# Designing a minibinder for a Chitinophagaceae response regulator

The target is a response regulator transcription factor from Chitinophagaceae, possibly a single domain of it.

Target sequence: MKKVMIIEDDEAILDALSIIFTRAGYETSGFINGNFLLEGEFDIPDLFVIDKLLLGVDGLDICKYLKGLPATQHLPIIILSATPYLQEQVKRAGADGYLEKPFSNNNLLQLAEDLLNGTNRPLH

Starting binder sequence: SREEEELKRNTKEALKVLKALLSALEDKGLEESDDYKRFDRMFKGLKKHSKQGDVAKTKQIVQATLN

The two are predicted to dock like this:
């Protein structure tokens, strides 16, 4: 069972995202902030889903940190943003996926599946 | 617009579903359960974001509730 860590400071949205992933067969862990990640002791997921705008913290800074950490640098990270036109900033932070709000459940789940299975390319 | 009316209709439906889930858990005495707390937060969040006109957050809660 694949694990998804969700970081979202709005508790209702965190609950909604958790339900979406749990129904799709993922094990989820949800946090209202990512400060604990900077301390280096956490259960490593298979995928990170991080809201860009967190209380007092830019989710892209968390992304940069995780991409610099040997234990997590290879793991896919999706950035969710209500602010449009951030694709280049998201790429520079090292994120693997980006969704502008509003997005459908299917678009989020398809992106997650593609990133988790990105090494399963057809061989001919 | 059609999209605005659809969201209003779906928001009303999601609020009814969340209230029904909360009532069912109350009937069982499960107000301290994790499920009750989750649905309660979603219910309150949906009302708040809908009143504030936050389309993105409203849609996220509606989709999670009705799917």
């Amino acid at each position: 069972m694949k694990k998804v860590m969700i970081i979202e400071d709005d508790e209702a949205i965190l609950d909604a995202l958790s339900i979406i992933f749990t129904r799709a067969g993922y094990e989820t862990s949800g946090f209202i902030n990512g400060n604990f990640l900077l301390e280096g002791e956490f259960d490593i997921p298979d995928l990170f889903v991080i809201d860009k705008l967190l209380l007092g913290v830019d989710g892209l800074d968390i992304c940069k940190y995780l991409k610099g950490l040997p234990a997590t640098q290879h793991l896919p990270i999706i950035i969710l943003s209500a602010t449009p036109y951030l694709q280049e900033q998201v790429k520079r932070a090292g994120a693997d996926g980006y969704l502008e709000k509003p997005f459908s459940n299917n678009n989020l789940l398809q992106l997650a599946e593609d990133l988790l299975n990105g090494t399963n390319r057809p061989l001919h | 617009s059609r999209e605005e009316e659809e969201l209003k209709r779906n928001t009303k439906e999601a609020l009814k579903v969340l209230k029904a889930l909360l009532s069912a858990l109350e009937d069982k005495g499960l107000e301290e359960s994790d499920d009750y707390k989750r649905f309660d937060r979603m219910f309150k969040g949906l009302k708040k974001h809908s009143k504030q006109g936050d389309v993105a957050k409203t849609k996220q809660i509606v989709q999670a509730t009705l799917n």

All structures and binding effects here are computed by a model, not measured.

## Design 1

Q: How does the binder mutation R38A rate in prediction: helpful, harmful or neutral?

A: Neutral. R38, on the binder's second helix, forms a salt bridge with target D15 and lies against D15 and I19. Alanine keeps only the packing on D15. Binder F39 now meets I19, perhaps compensating, while binder A56 and Q63 lose their respective packing against target P102 and N105. The salt bridge appears dispensable. The starting design remains the baseline, the best design so far.

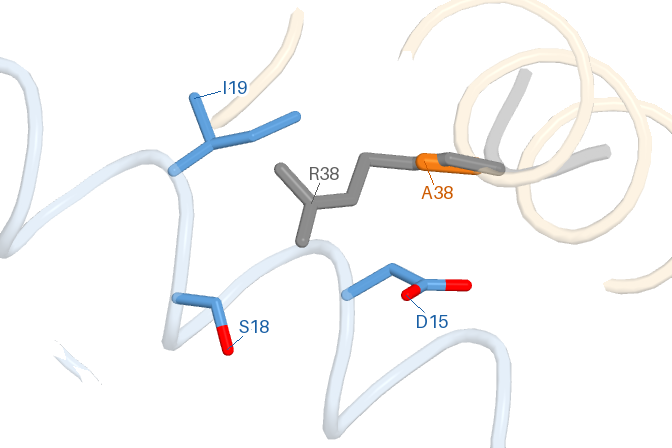
R38A near target D15, S18 and I19, with the old side chain gray, the new one orange and target residues blue. Dashes in these pictures mark polar contacts in a single prediction; the discussion ignores those that don't recur across predictions.

## Design 2

Q: Could you check whether Q60T gives the target a stronger predicted partner than the baseline?

A: Yes, a stronger one. Q60, on the binder's third helix, rests against target I13. Threonine keeps that contact and adds target L17. Its short, branched side chain carries a methyl group, which plausibly suits this hydrophobic patch better than a long polar amide. Q60T joins the baseline.

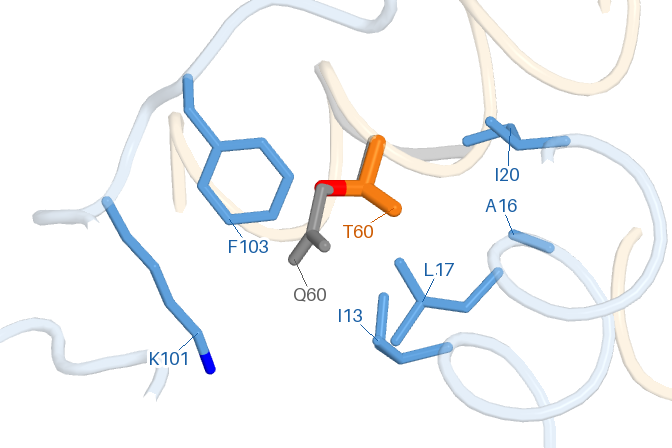
Q60T among target I13, A16, L17, I20, K101 and F103.

## Design 3

Q: Is Q63E expected to raise, lower or preserve binding?

A: To lower it. Q63, on the binder's third helix, hydrogen-bonds to the backbone of target F103 and N105 and packs against S104 and N105. Glutamate retains packing and a backbone hydrogen bond with N105, but loses F103 and S104. Binder A56 also parts from target K101. A likely reason is that glutamine's amide can donate hydrogen bonds, which a carboxylate cannot. Q63 stays.

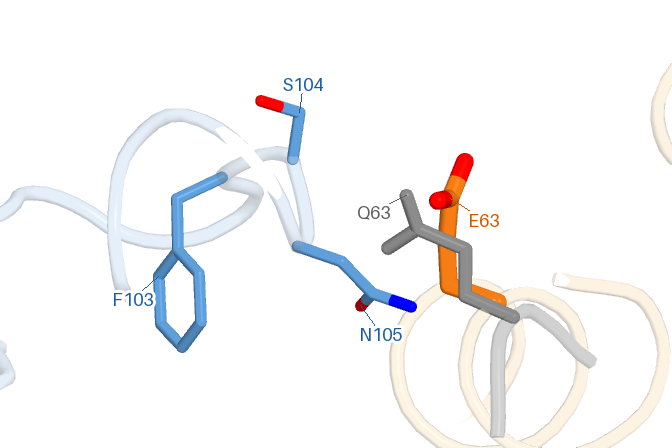
Q63E beside target F103, S104 and N105.

## Design 4

Q: Up, down or flat: where does R38H take predicted binding?

A: Down. Histidine replaces the salt bridge to target D15 with a hydrogen bond, still packs against D15, and no longer reaches target I19. Alanine gave up both the bridge and I19 at no apparent cost, so these losses alone do not explain the drop. The baseline is unchanged.

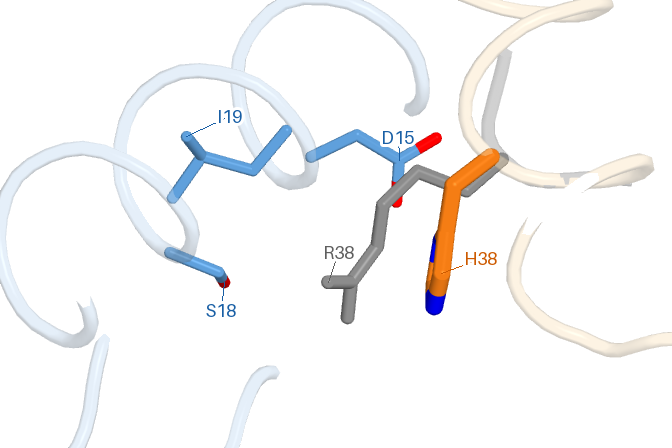
R38H near target D15, S18 and I19.

## Design 5

Q: What is the expected binding outcome of K57I?

A: Probably greatly diminished binding. K57, on the binder's third helix, pairs its positive charge with target D10 and lays its carbon chain against I13. The mutant cannot be placed reliably on the target, so its contacts are unknown. Isoleucine offers D10 no polar partner, which may be the problem. K57 is kept.

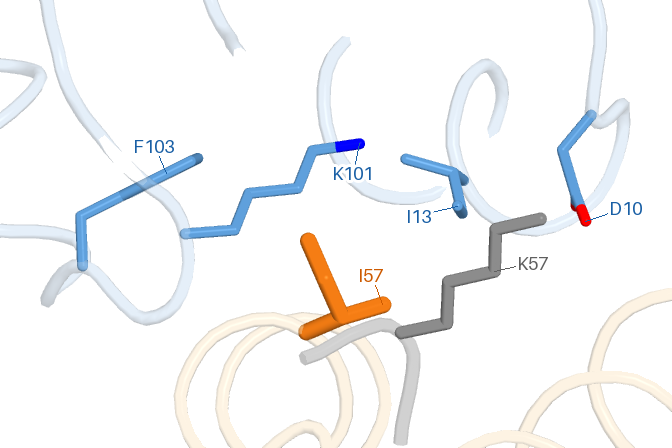
K57I with target D10, I13, K101 and F103.

## Design 6

Q: Do R38N and G45M together help predicted binding, hurt it or leave it alone?

A: They hurt it badly. Asparagine removes the charge that pairs with target D15. Methionine adds bulk on the binder's second helix, where G45 only grazes target A12. No trustworthy complex emerges, and this design alone cannot separate the two effects. Neither mutation is kept.

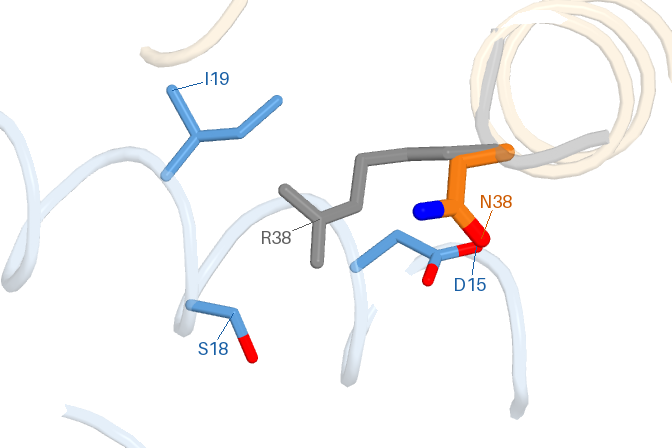
R38N near target D15, S18 and I19, with the variant laid onto the earlier design's pose.

## Design 7

Q: Could you check whether G45M by itself makes a stronger predicted partner?

A: No, a much weaker one. Methionine packs against target A12, which glycine hardly reaches, but the added contact brings no benefit. The helices probably approach too closely here to accommodate a large side chain. G45M could therefore account for the previous drop without R38N. Glycine stays.

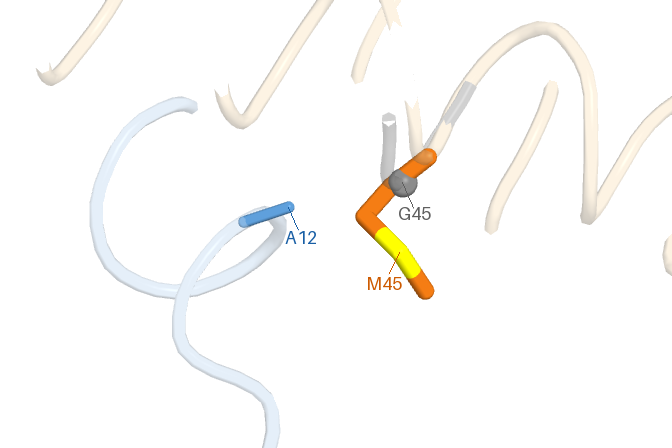
G45M facing target A12.

## Design 8

Q: Does combining M42F with N67D raise, lower or preserve modelled binding?

A: It lowers it sharply. M42, on the binder's second helix, lies across target D15, A16 and I19, while N67, at the binder's tip, brushes target R23 and N105. The model finds no convincing arrangement for the mutant. A rigid ring may fit less well than flexible methionine, but the new charge at position 67 could also contribute. Both mutations are dropped.

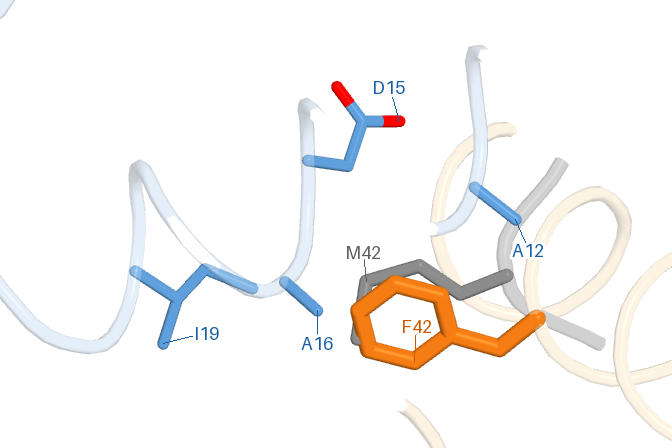
M42F with target A12, D15, A16 and I19.

## Design 9

Q: With R38E and T60I, is predicted binding up, down or flat?

A: Far down. Glutamate still packs against target D15, but puts a negative charge beside it in place of the salt bridge. Isoleucine keeps threonine's contacts with target I13 and L17 and adds K101 and F103. Repulsion at D15 is a plausible cause, though crowding at position 60 cannot be excluded. The baseline keeps R38 and T60.

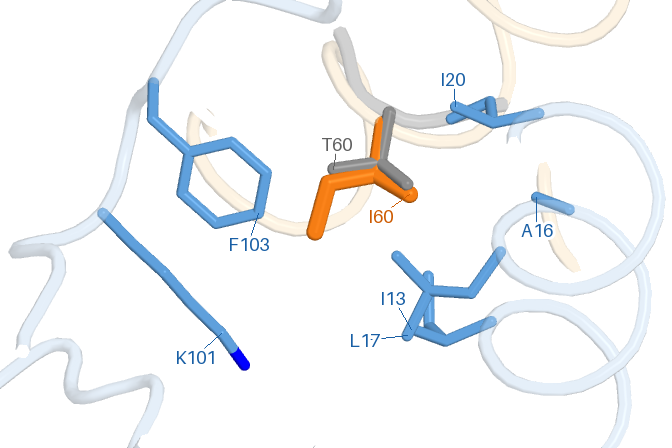
T60I among target I13, A16, L17, I20, K101 and F103.

## Design 10

Q: What is K57Y expected to do to binding?

A: Probably leave it about unchanged. Tyrosine exchanges the salt bridge to target D10 for a hydrogen bond and packs against both D10 and I13. Binder R41 and I61 gain contact with target A12, while binder H49 loses its hydrogen bond to D10. Together with K57I, this suggests that position 57 needs a polar group able to reach D10, though not necessarily a charge. The baseline retains lysine.

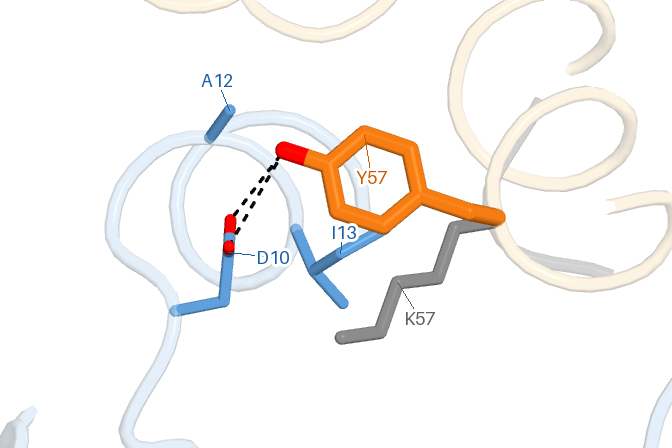
K57Y near target D10, A12 and I13.

## Design 11

Q: How does the pair R38W and N67H rate in prediction: helpful, harmful or neutral?

A: Very harmful. Tryptophan puts a large, uncharged ring where arginine meets target D15 and I19, and histidine alters the binder's light touch on target R23 and N105. The resulting complex is too uncertain to interpret. The drop with R38H hints that rings suit position 38 poorly, but neither mutation is isolated here. Both are discarded.

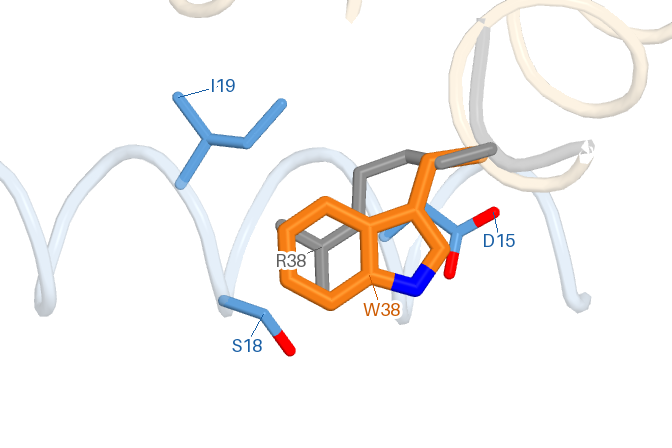
R38W near target D15, S18 and I19.

## Design 12

Q: Could you check whether R38A with H49Y gives the target a stronger predicted partner?

A: Yes, a stronger one. Alanine again gives up the salt bridge and target I19 while still touching D15. On the binder's second helix, tyrosine preserves H49's hydrogen bond to target D10 and also packs against that residue. Binder R41 gains contact with target A12.

R38A was neutral alone, so tyrosine's fuller contact is the likelier source of the gain. However, that comparison preceded Q60T, and H49Y is not tested by itself. Both mutations join Q60T in the baseline.

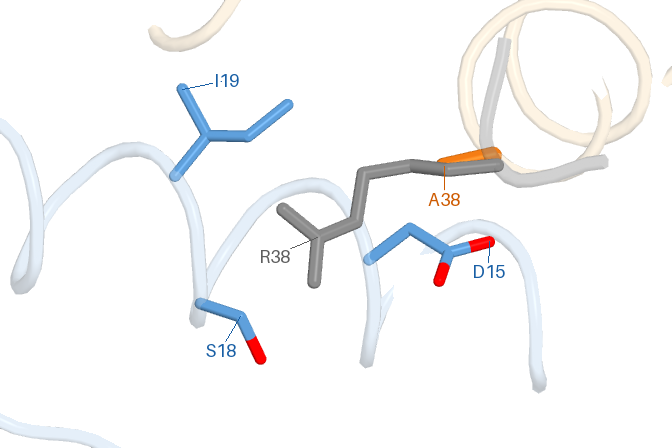
R38A near target D15, S18 and I19.

## Design 13

Q: Should Y49E be expected to raise, lower or preserve binding?

A: To lower it greatly. Tyrosine's hydrogen bond and packing with target D10 give way to one negative charge close to another. Binder R41 also loses target A12. Histidine and tyrosine can both donate a hydrogen bond to this aspartate, whereas glutamate probably repels it. Y49 stays.

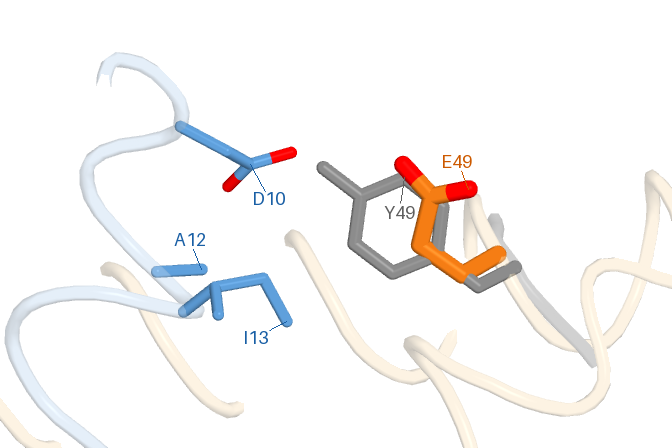
Y49E near target D10, A12 and I13.

## Design 14

Q: Up, down or flat: what do F39W and M42Q do to modelled binding?

A: Steeply down. F39, on the binder's second helix, only skims target I19, and tryptophan enlarges it. Glutamine puts a polar amide where M42 covers target D15, A16 and I19. With no dependable placement of the mutant, added bulk and lost hydrophobic packing both remain possible causes. The baseline holds.

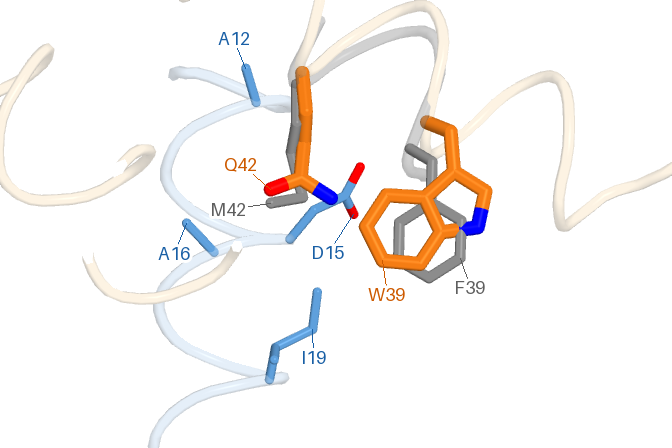
M42Q and F39W with target A12, D15, A16 and I19.

## Design 15

Q: What binding outcome is expected from A38K with A64G?

A: Probably diminished binding. Lysine packs against target D15 and regains I19, without forming a salt bridge. A64, on the binder's third helix, nestles against target A16, I19 and I20. Glycine loses that packing and keeps only the backbone hydrogen bond to target R23. Binder R41 also loses target A12.

Removing a well-placed methyl group and making the helix more flexible could explain the drop, although lysine's share is unknown. Neither mutation is carried forward.

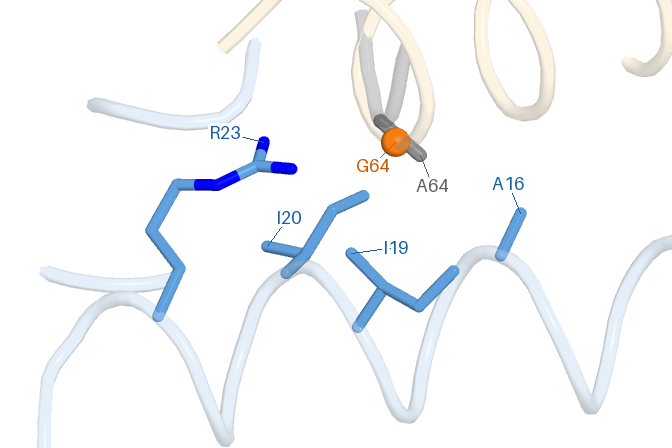
A64G facing target A16, I19, I20 and R23.

## Design 16

Q: Are M42D and K59I together predicted to help, hurt or be neutral?

A: To hurt severely. Aspartate replaces M42's hydrophobic packing with a short acidic side chain near target D15. K59, on the binder's third helix, makes only glancing contact with target P102, F103 and S104. The model cannot settle on a credible complex. Lost packing and repulsion make M42D the likelier cause, though K59I is not ruled out. The baseline stands.

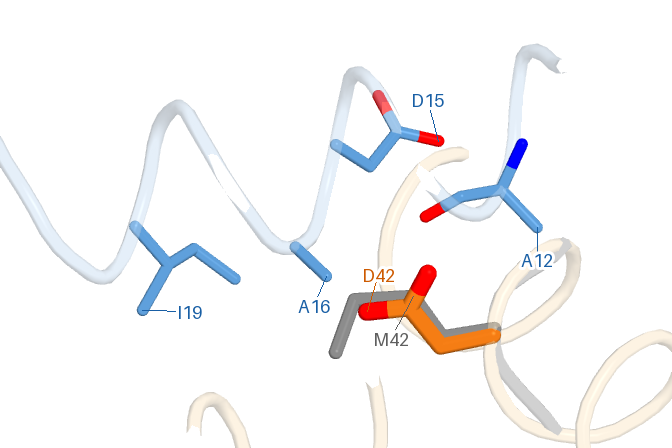
M42D with target A12, D15, A16 and I19, with the variant laid onto the earlier design's pose.

## Design 17

Q: Could you check whether R41M with A56G makes a stronger predicted partner than the baseline?

A: No, a far weaker one. R41, on the binder's second helix, packs against target E11 and A12 and supplies the remaining salt bridge to D15, which methionine cannot form. On the third helix, glycine removes the methyl group with which A56 meets target K101 and P102. The mutant's position is unresolved, and either loss could matter. Both mutations are rejected.

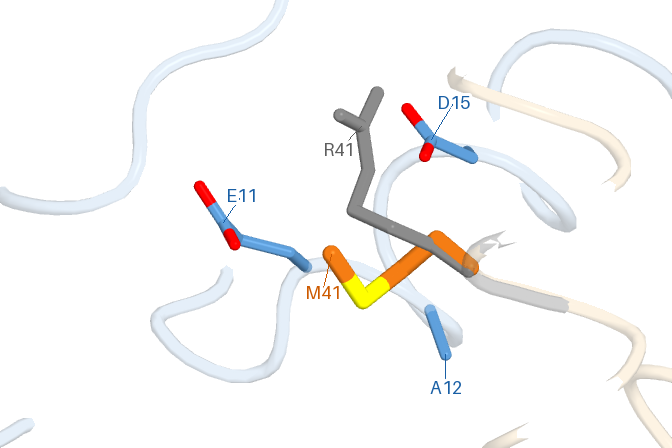
R41M near target E11, A12 and D15.

## The best design

Design 12 is the best overall, carrying R38A, H49Y and Q60T. It is predicted to bind far better than the starting design, and its modelled interface is confident.

Final binder sequence: SREEEELKRNTKEALKVLKALLSALEDKGLEESDDYKAFDRMFKGLKKYSKQGDVAKTKTIVQATLN

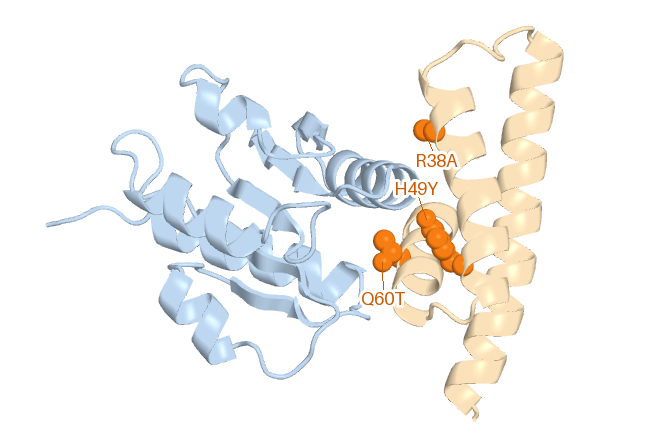
The whole final complex, with the target pale blue, the binder pale orange and side chains that differ from the start as orange spheres.

## What the target wants from a binder

The predictions favor hydrogen-bond donors around target D10: tyrosine at binder position 49, and lysine or tyrosine at 57. Beside target D15, the best design keeps binder R41's salt bridge, while position 38 can be as small as alanine.

Along the target's hydrophobic helix face, they favor compact threonine at binder position 60, which joins binder I61 against target I13 and also reaches L17. Flexible M42 and small A64 cover target A16 and I19. At the target loop from K101 to S104, binder A56 supplies packing and Q63 supplies an amide for backbone hydrogen bonds. Support for R41, M42, A56 and A64 comes only from their contacts and from paired mutations.

The predictions argue against acidic side chains near target D10 and probably D15. They also disfavor glutamate at binder position 63, isoleucine at 57, histidine at 38, and bulk at 45, where glycine appears to let the helices sit close together.